Scientist: The binder covers a surface of strands and loops, hydrophobic patches dotted with charges, on the autoproteolytic subunit of translesion error-prone DNA polymerase V from Pseudomonadota.

The target is: MFPLFYAHATFVGCAAFDAPPQPLPIGAAAVQLGFPSPAEDFEEDRLDLNRLLVRNPLATYIYRASGHSMARAGVLDGDLLVVDRSVTPQNGSLVMAVWEGNQPACKILRICERHIELHSANPEFPPIVIESCTEVEVFVVVSIARQVKRAAVPRAAGA

The starting design, an 85-residue helical minibinder, is: QRRRELRTAVERFFARQEKRTNIDMLRRMLEYFRRVGNPESAERIERIIREAEEEGVNLSELMREAQRMFHAEARRRAAAEAAAQ

How do they meet?

Colleague: Binder helix 2 runs along the site, and helix 4 adds Phe70 against target Phe17 and Leu58. All structures and outcomes here are computed, not measured, and may be mistaken. Each trial mutates the best design so far, the parent.

Scientist: What happens with Leu6Lys+Arg20Lys+Asp24Pro+Phe70Val?

Colleague: Besides the Phe70 packing, this involves two salt bridges, from Arg20 and Asp24 to target Glu137 and Arg85. Leu6 has no stable contact. The variant is far inferior by the score. Val70 keeps both partners, but both bridges go, and proline probably strains helix 2.

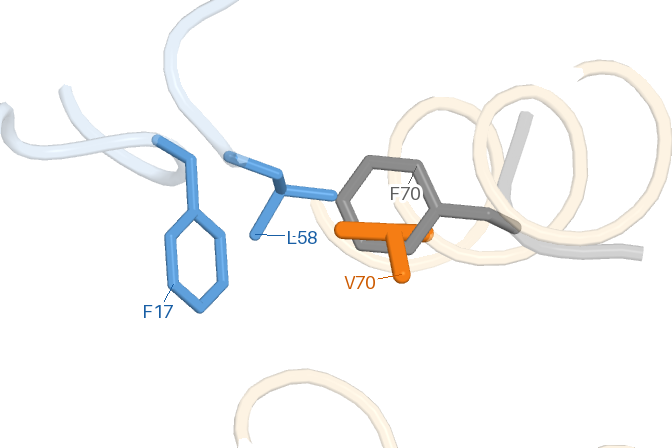
Phe70Val beside target Phe17 and Leu58, with the old side chain gray, the new one orange and target residues blue. These views use one predicted model apiece and draw its polar contacts as dashes; a bond that most other predictions lack is treated as absent in the text.

Scientist: And Arg3Phe+Arg20Lys+Asp24Glu+Phe70Trp?

Colleague: The same bridges and packing are involved, while Arg3 is off the interface. By the score, it is about level with the parent, which stays. Lys20 and Glu24 form both bridges and Trp70 covers the same patch, suggesting some freedom of shape when the chemistry is conserved.

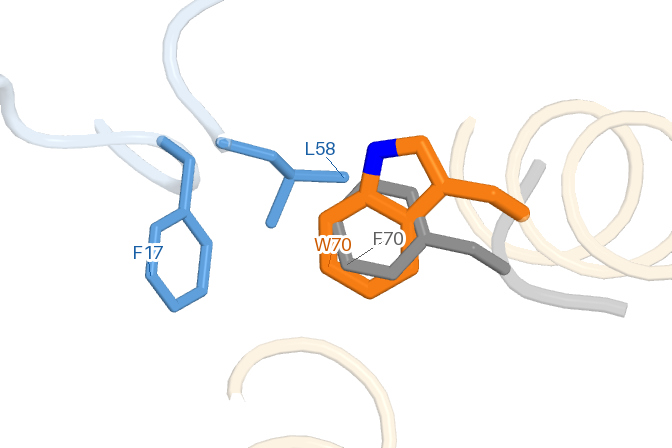
Phe70Trp beside target Phe17 and Leu58.

Scientist: What about Phe13Leu+Asn22Val+Met25Gln+Ala74Lys?

Colleague: Phe13 rests on target Ile116, Val136 and Val138, and Met25 on Leu58 and Ala59; the other two lack steady partners. This variant is superior by the score and becomes the parent. Leu13 meets target Cys133 and Val136, Gln25 keeps the packing and hydrogen-bonds to Asn56, and Lys74 bonds to the Phe17 backbone. The added bonds may help, though no single mutation can take the credit.

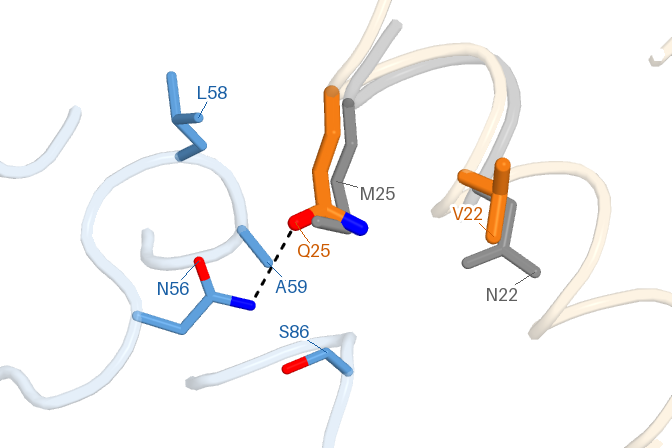
Met25Gln+Asn22Val with target Asn56, Leu58 and Ala59.

Scientist: How does Val10Thr+Leu13Asn+Gln25Ile+Arg28Ile fare?

Colleague: Val10 touches target His115 and Ile116, and Leu13 and Gln25 sit as just described. Arg28 lies against target Cys14, Phe17 and Leu58 and bonds to the backbone of Ala15, Pro57 and Leu58. The result is far inferior by the score, with no reliable placement of the binder. Isoleucine cannot supply arginine's hydrogen bonds, and polar residues at 10 and 13 may suit the hydrophobic strands poorly.

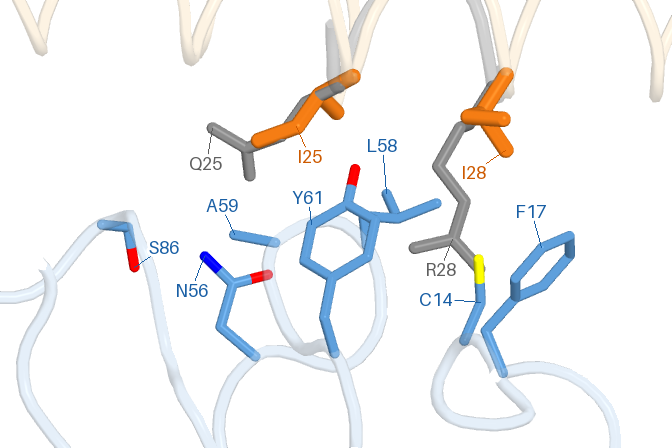
Arg28Ile+Gln25Ile laid onto the parent's pose, near target Cys14, Phe17, Asn56 and Leu58.

Scientist: And Phe14Tyr+Tyr32Phe+Arg35Lys+Phe70Leu?

Colleague: Phe14 sits on target Pro89 and Ile111, Tyr32 and Phe70 share target Phe17, and Arg35 pairs with Asp18. By the score it is much inferior. Tyr14 leaves Ile111 and bonds to the target's Ser86 backbone, while Lys35 only grazes Asp18. Phe32 and Leu70 keep their partners, so the shifted ring and lost bridge are the likelier causes.

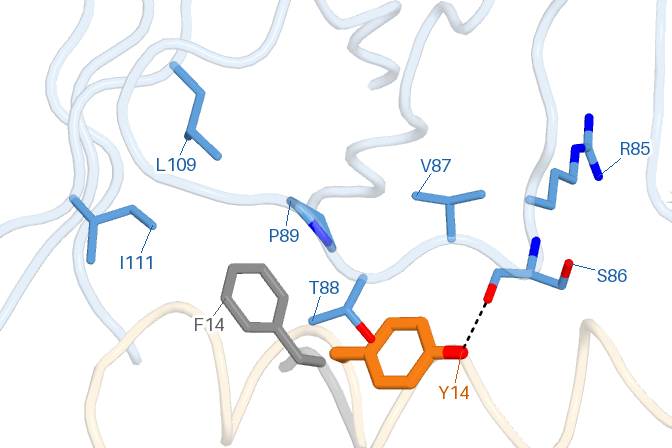
Phe14Tyr among target Ser86, Thr88, Pro89 and Ile111.

Scientist: What does Glu5Gln+Leu13Met+Gln17Arg+Phe70Glu do?

Colleague: Gln17 bonds to the target's Val138 backbone, between Glu137 and Phe139. Leu13 and Phe70 occupy their hydrophobic patches, and Glu5 has no partner. This proves far inferior by the score. Arg17 turns to the backbone of target Arg85 and Val87, Met13 trades Val136 for Ile116, and Glu70 loses Leu58. Leaving the strand and putting charge on a hydrophobic patch could both cost.

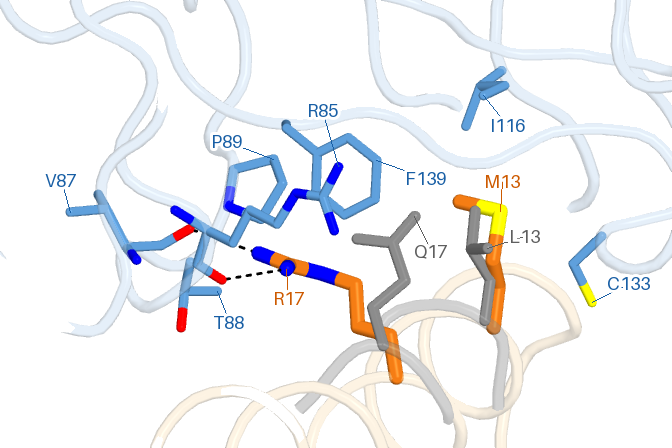
Gln17Arg+Leu13Met with target Arg85, Val87, Ile116 and Cys133.

Scientist: How about Arg16Leu+Arg20Tyr+Gln25Glu+Phe70Tyr?

Colleague: Arg16 bonds to the backbone of target Cys133 and Val136, Arg20 pairs with Glu137, Gln25 bonds to Asn56, and Phe70 covers Phe17 and Leu58. The variant is greatly inferior by the score, and its docking is uncertain. Removing two arginines plausibly strips away polar anchors.

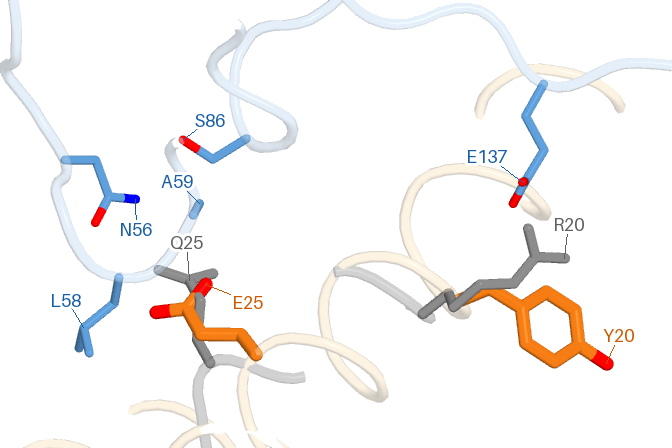
Gln25Glu+Arg20Tyr with target Asn56, Leu58 and Glu137.

Scientist: And Gln17Arg+Arg20Lys+Thr21Trp+Tyr32Val?

Colleague: Gln17 and Arg20 hold target Val138 and Glu137, and Tyr32 meets Phe17. Thr21 touches target Arg85 and Ser86, bonding to the Arg85 backbone. By the score, the parent is far superior. No dependable pose emerges, but tryptophan may crowd the loop opposite position 21.

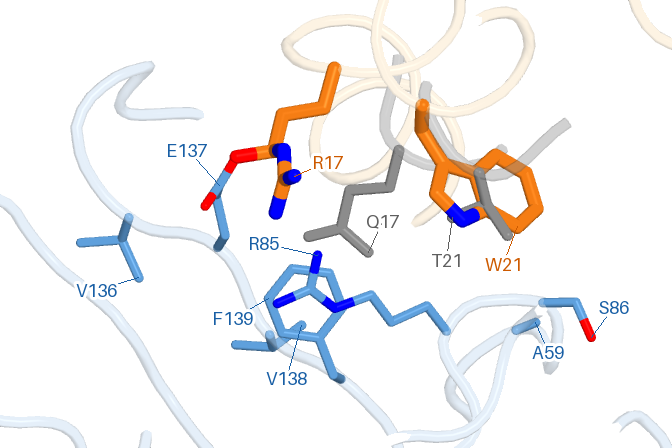
Gln17Arg+Thr21Trp with target Arg85, Ser86 and Val138.

Scientist: What comes of Leu13Tyr+Arg16Val+Gln17Asp+Arg28Gln?

Colleague: Leu13 and Arg16 engage target Cys133 and Val136, Gln17 holds Val138, and Arg28 spans the Ala15 and Leu58 loops. It comes out far inferior by the score. The new contacts are unresolved, though replacing three side chains that bond to target backbone is a likely burden.

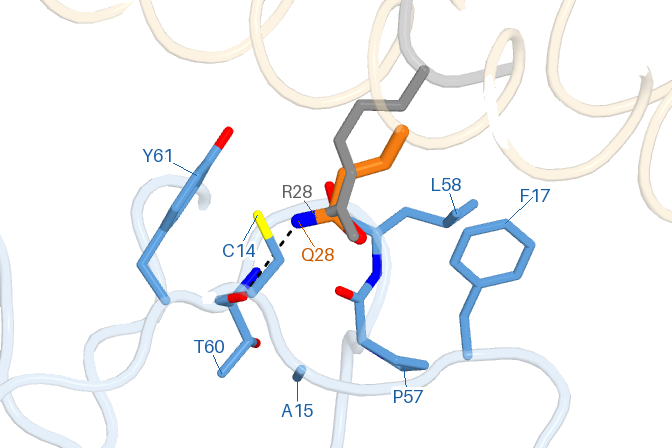
Arg28Gln among target Cys14, Ala15, Phe17, Pro57 and Leu58.

Scientist: What about Val10Pro+Gln25Met+Tyr32Phe+Ile48Leu?

Colleague: Val10 touches target His115 and Ile116, Gln25 bonds to Asn56, Tyr32 meets Phe17, and Ile48 is off the interface in helix 3. The two designs are comparable by the score, so the parent stays. Pro10 adds target Ile111 and Arg114, Met25 loses the Asn56 bond, and Phe32 keeps Phe17. Gains may offset losses, and proline is probably tolerated near the helix's start.

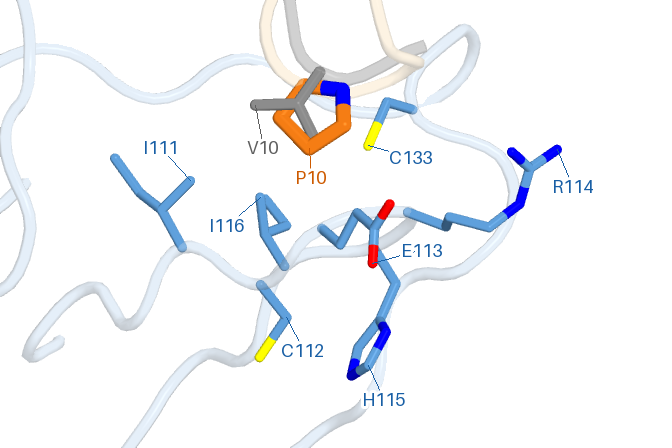
Val10Pro with target Ile111, Arg114, His115 and Ile116.

Scientist: And Ala9Pro+Thr21Ala+Lys74Ile+Arg77Gln?

Colleague: Ala9 only brushes target Cys133, Thr21 and Lys74 bond to the backbone of Arg85 and Phe17 respectively, and Arg77 has no steady partner. By the score this one is superior, and it becomes the parent. Pro9 settles against Cys133, Ala21 against Arg85 and Ile74 against Phe17, while Val10 gains target Arg114. Nonpolar packing apparently makes up for the lost hydrogen bonds, although the effects cannot be separated.

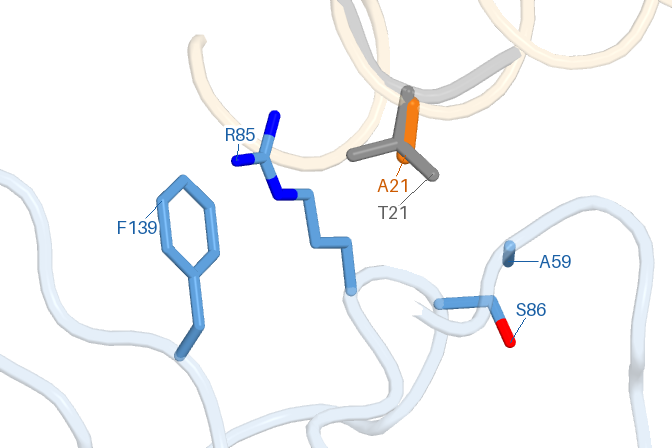
Thr21Ala with target Ala59, Arg85, Ser86 and Phe139.

Scientist: How does Pro9Lys+Val10Ile+Phe14Val+Arg35Gln compare?

Colleague: Pro9 rests on target Cys133, Val10 on Arg114 through Ile116, and Phe14 on Pro89 and Ile111; Arg35 pairs with Asp18. It is far inferior by the score. Lys9 and Ile10 make only glancing contact, Val14 meets target Thr88 instead, and the bridge disappears. Both ends of helix 2 seem to loosen, despite new contacts from binder Leu6.

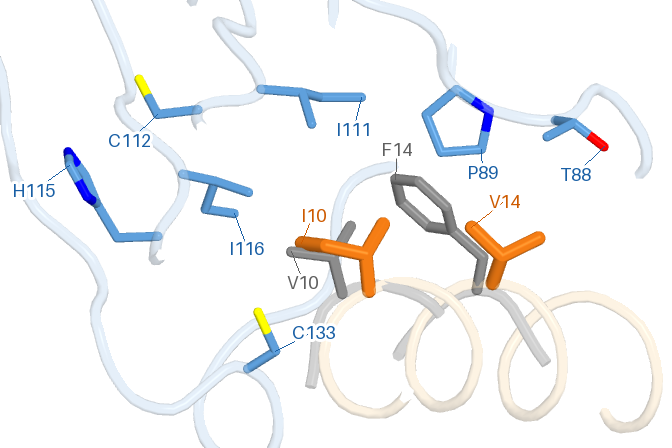
Val10Ile+Phe14Val with target Thr88, Pro89, Ile111 and Ile116.

Scientist: What happens with Leu13Phe+Gln17Ile+Asp24Tyr+Tyr32Leu?

Colleague: Leu13 touches target Cys133 and Val136, Gln17 bonds to Val138, and Tyr32 meets Phe17. In this parent, Asp24 merely skims target Tyr61 and Arg85. The variant ranks much inferior by the score. Phe13 and Tyr24 pack more widely and Leu32 keeps Phe17, but Ile17 loses the backbone bond, and Pro9 and Arg16 release target Cys133. Extra bulk seems a poor substitute for those contacts.

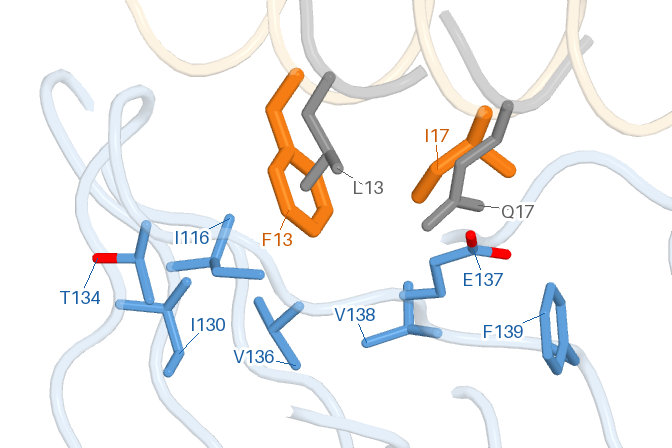
Leu13Phe+Gln17Ile with target Ile116, Ile130, Val136 and Val138.

Scientist: And Leu13Phe+Arg16Ile+Gln25Met+Arg35Asn?

Colleague: Leu13 and Arg16 share target Cys133 and Val136, Gln25 bonds to Asn56, and Arg35 pairs with Asp18. By the score, it is far inferior. Phe13 and Met25 still pack, but Ile16 and Asn35 have no lasting contact. Since Phe13 and Met25 simply restore starting residues, the missing arginines are the stronger suspects.

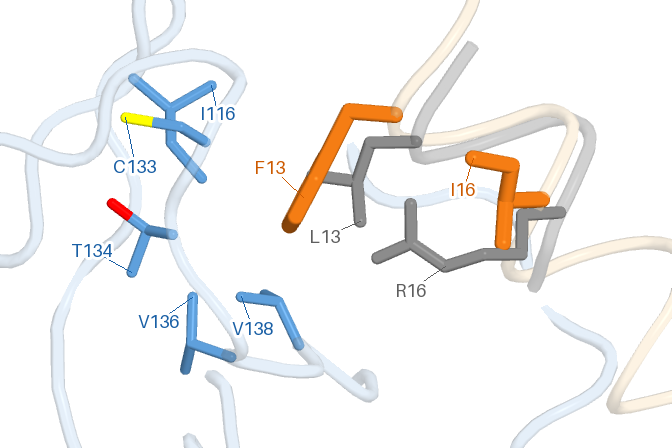
Leu13Phe+Arg16Ile with target Ile116, Cys133, Val136 and Val138.

Scientist: What about Gln17Trp+Gln25Ser+Tyr32Phe+Arg35His?

Colleague: The old residues engage target Val138, Asn56, Phe17 and Asp18, respectively. This is inferior by the score, though less drastically. Trp17 bonds to the backbone of target Val136 and Ser25 to that of Leu58, while His35 loses Asp18 and binder Leu13 slides off its partners. The substitute bonds may cushion the loss.

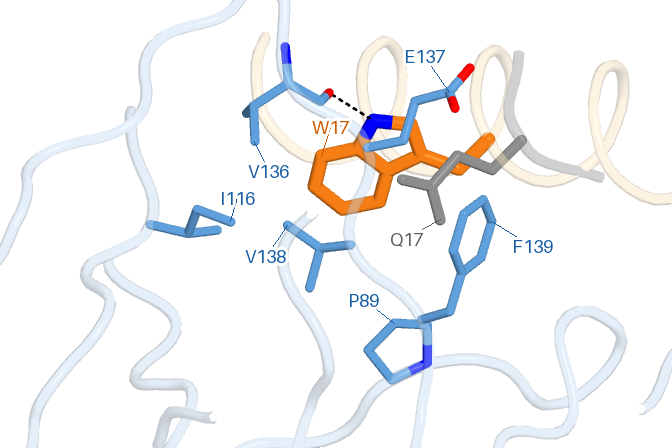
Gln17Trp with target Val136, Glu137, Val138 and Phe139.

Scientist: How does Phe14Lys+Arg16His+Gln25Arg+Arg28Pro fare?

Colleague: Phe14 covers target Pro89 and Ile111, Arg16 and Arg28 bond to target backbone, and Gln25 to Asn56. The outcome is far inferior by the score, without a trustworthy pose. Charge on a hydrophobic patch and a mid-helix proline replacing Arg28 are both plausible causes.

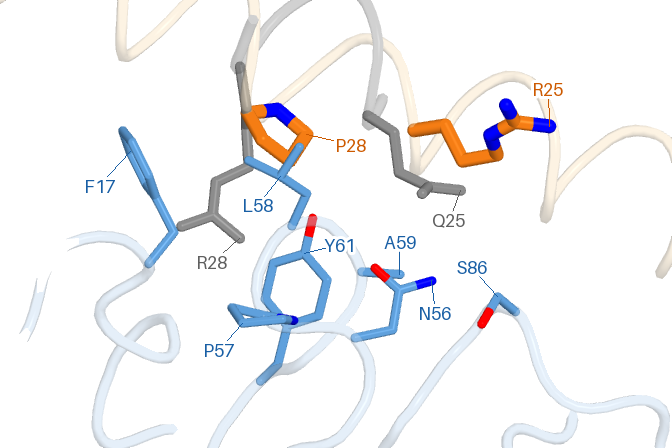
Arg28Pro+Gln25Arg with target Phe17, Asn56, Pro57 and Leu58.

Scientist: And Arg20Lys+Gln25Asp+Tyr32Phe+Phe70Tyr?

Colleague: Arg20 pairs with target Glu137, Gln25 bonds to Asn56, and both rings touch Phe17, with Phe70 also on Leu58. By the score it is greatly inferior. Asp25 engages target Tyr61 and Arg85, and Tyr70 bonds to the backbone of Phe17 and Asp18, but Lys20 loses its bridge and Phe32 its contact. Lys20 and Phe32 each appear in a level trial, so Asp25 or Tyr70 may be drawing the binder out of position.

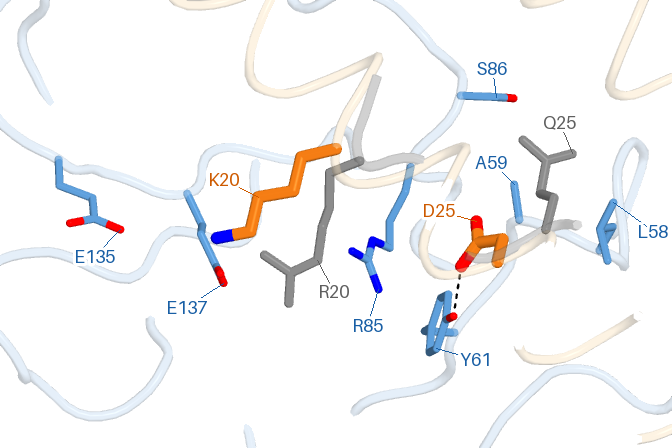
Gln25Asp+Arg20Lys with target Tyr61, Arg85, Glu135 and Glu137.

Scientist: Which design is best overall?

Colleague: The one from trial 11, carrying Ala9Pro+Phe13Leu+Thr21Ala+Asn22Val+Met25Gln+Ala74Ile+Arg77Gln. It is superior to the start by the score, with a confidently predicted interface.

Its sequence is: QRRRELRTPVERLFARQEKRAVIDQLRRMLEYFRRVGNPESAERIERIIREAEEEGVNLSELMREAQRMFHAEIRRQAAAEAAAQ

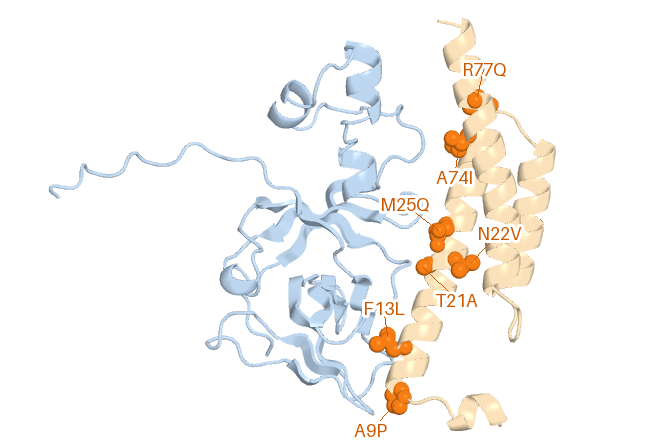
The final complex, with the target pale blue, the binder pale orange and side chains that differ from the start as orange spheres.

Scientist: So what does this target want from a binder?

Colleague: Mutations come in groups here, so individual preferences are inferred. The predictions favor a long helix with hydrophobic packing at both ends. At one end, Pro9, Val10, Leu13 and Phe14 cover the target around Cys133, Ile116 and Pro89. At the other, Met29 and Tyr32 join Phe70 and Ile74 from helix 4 around target Phe17 and Leu58.

They also favor side chains that hydrogen-bond to target backbone, namely Arg16, Gln17 and Arg28, and long positive ones at 20 and 35 facing target Glu137 and Asp18. Binder position 21 seems to suit a small residue, and 25 a neutral one such as glutamine or methionine. They disfavor proline in mid-helix, charge on the hydrophobic patches, and added bulk or new polar contacts that come at the expense of the bonds from Arg16, Gln17 and Arg28.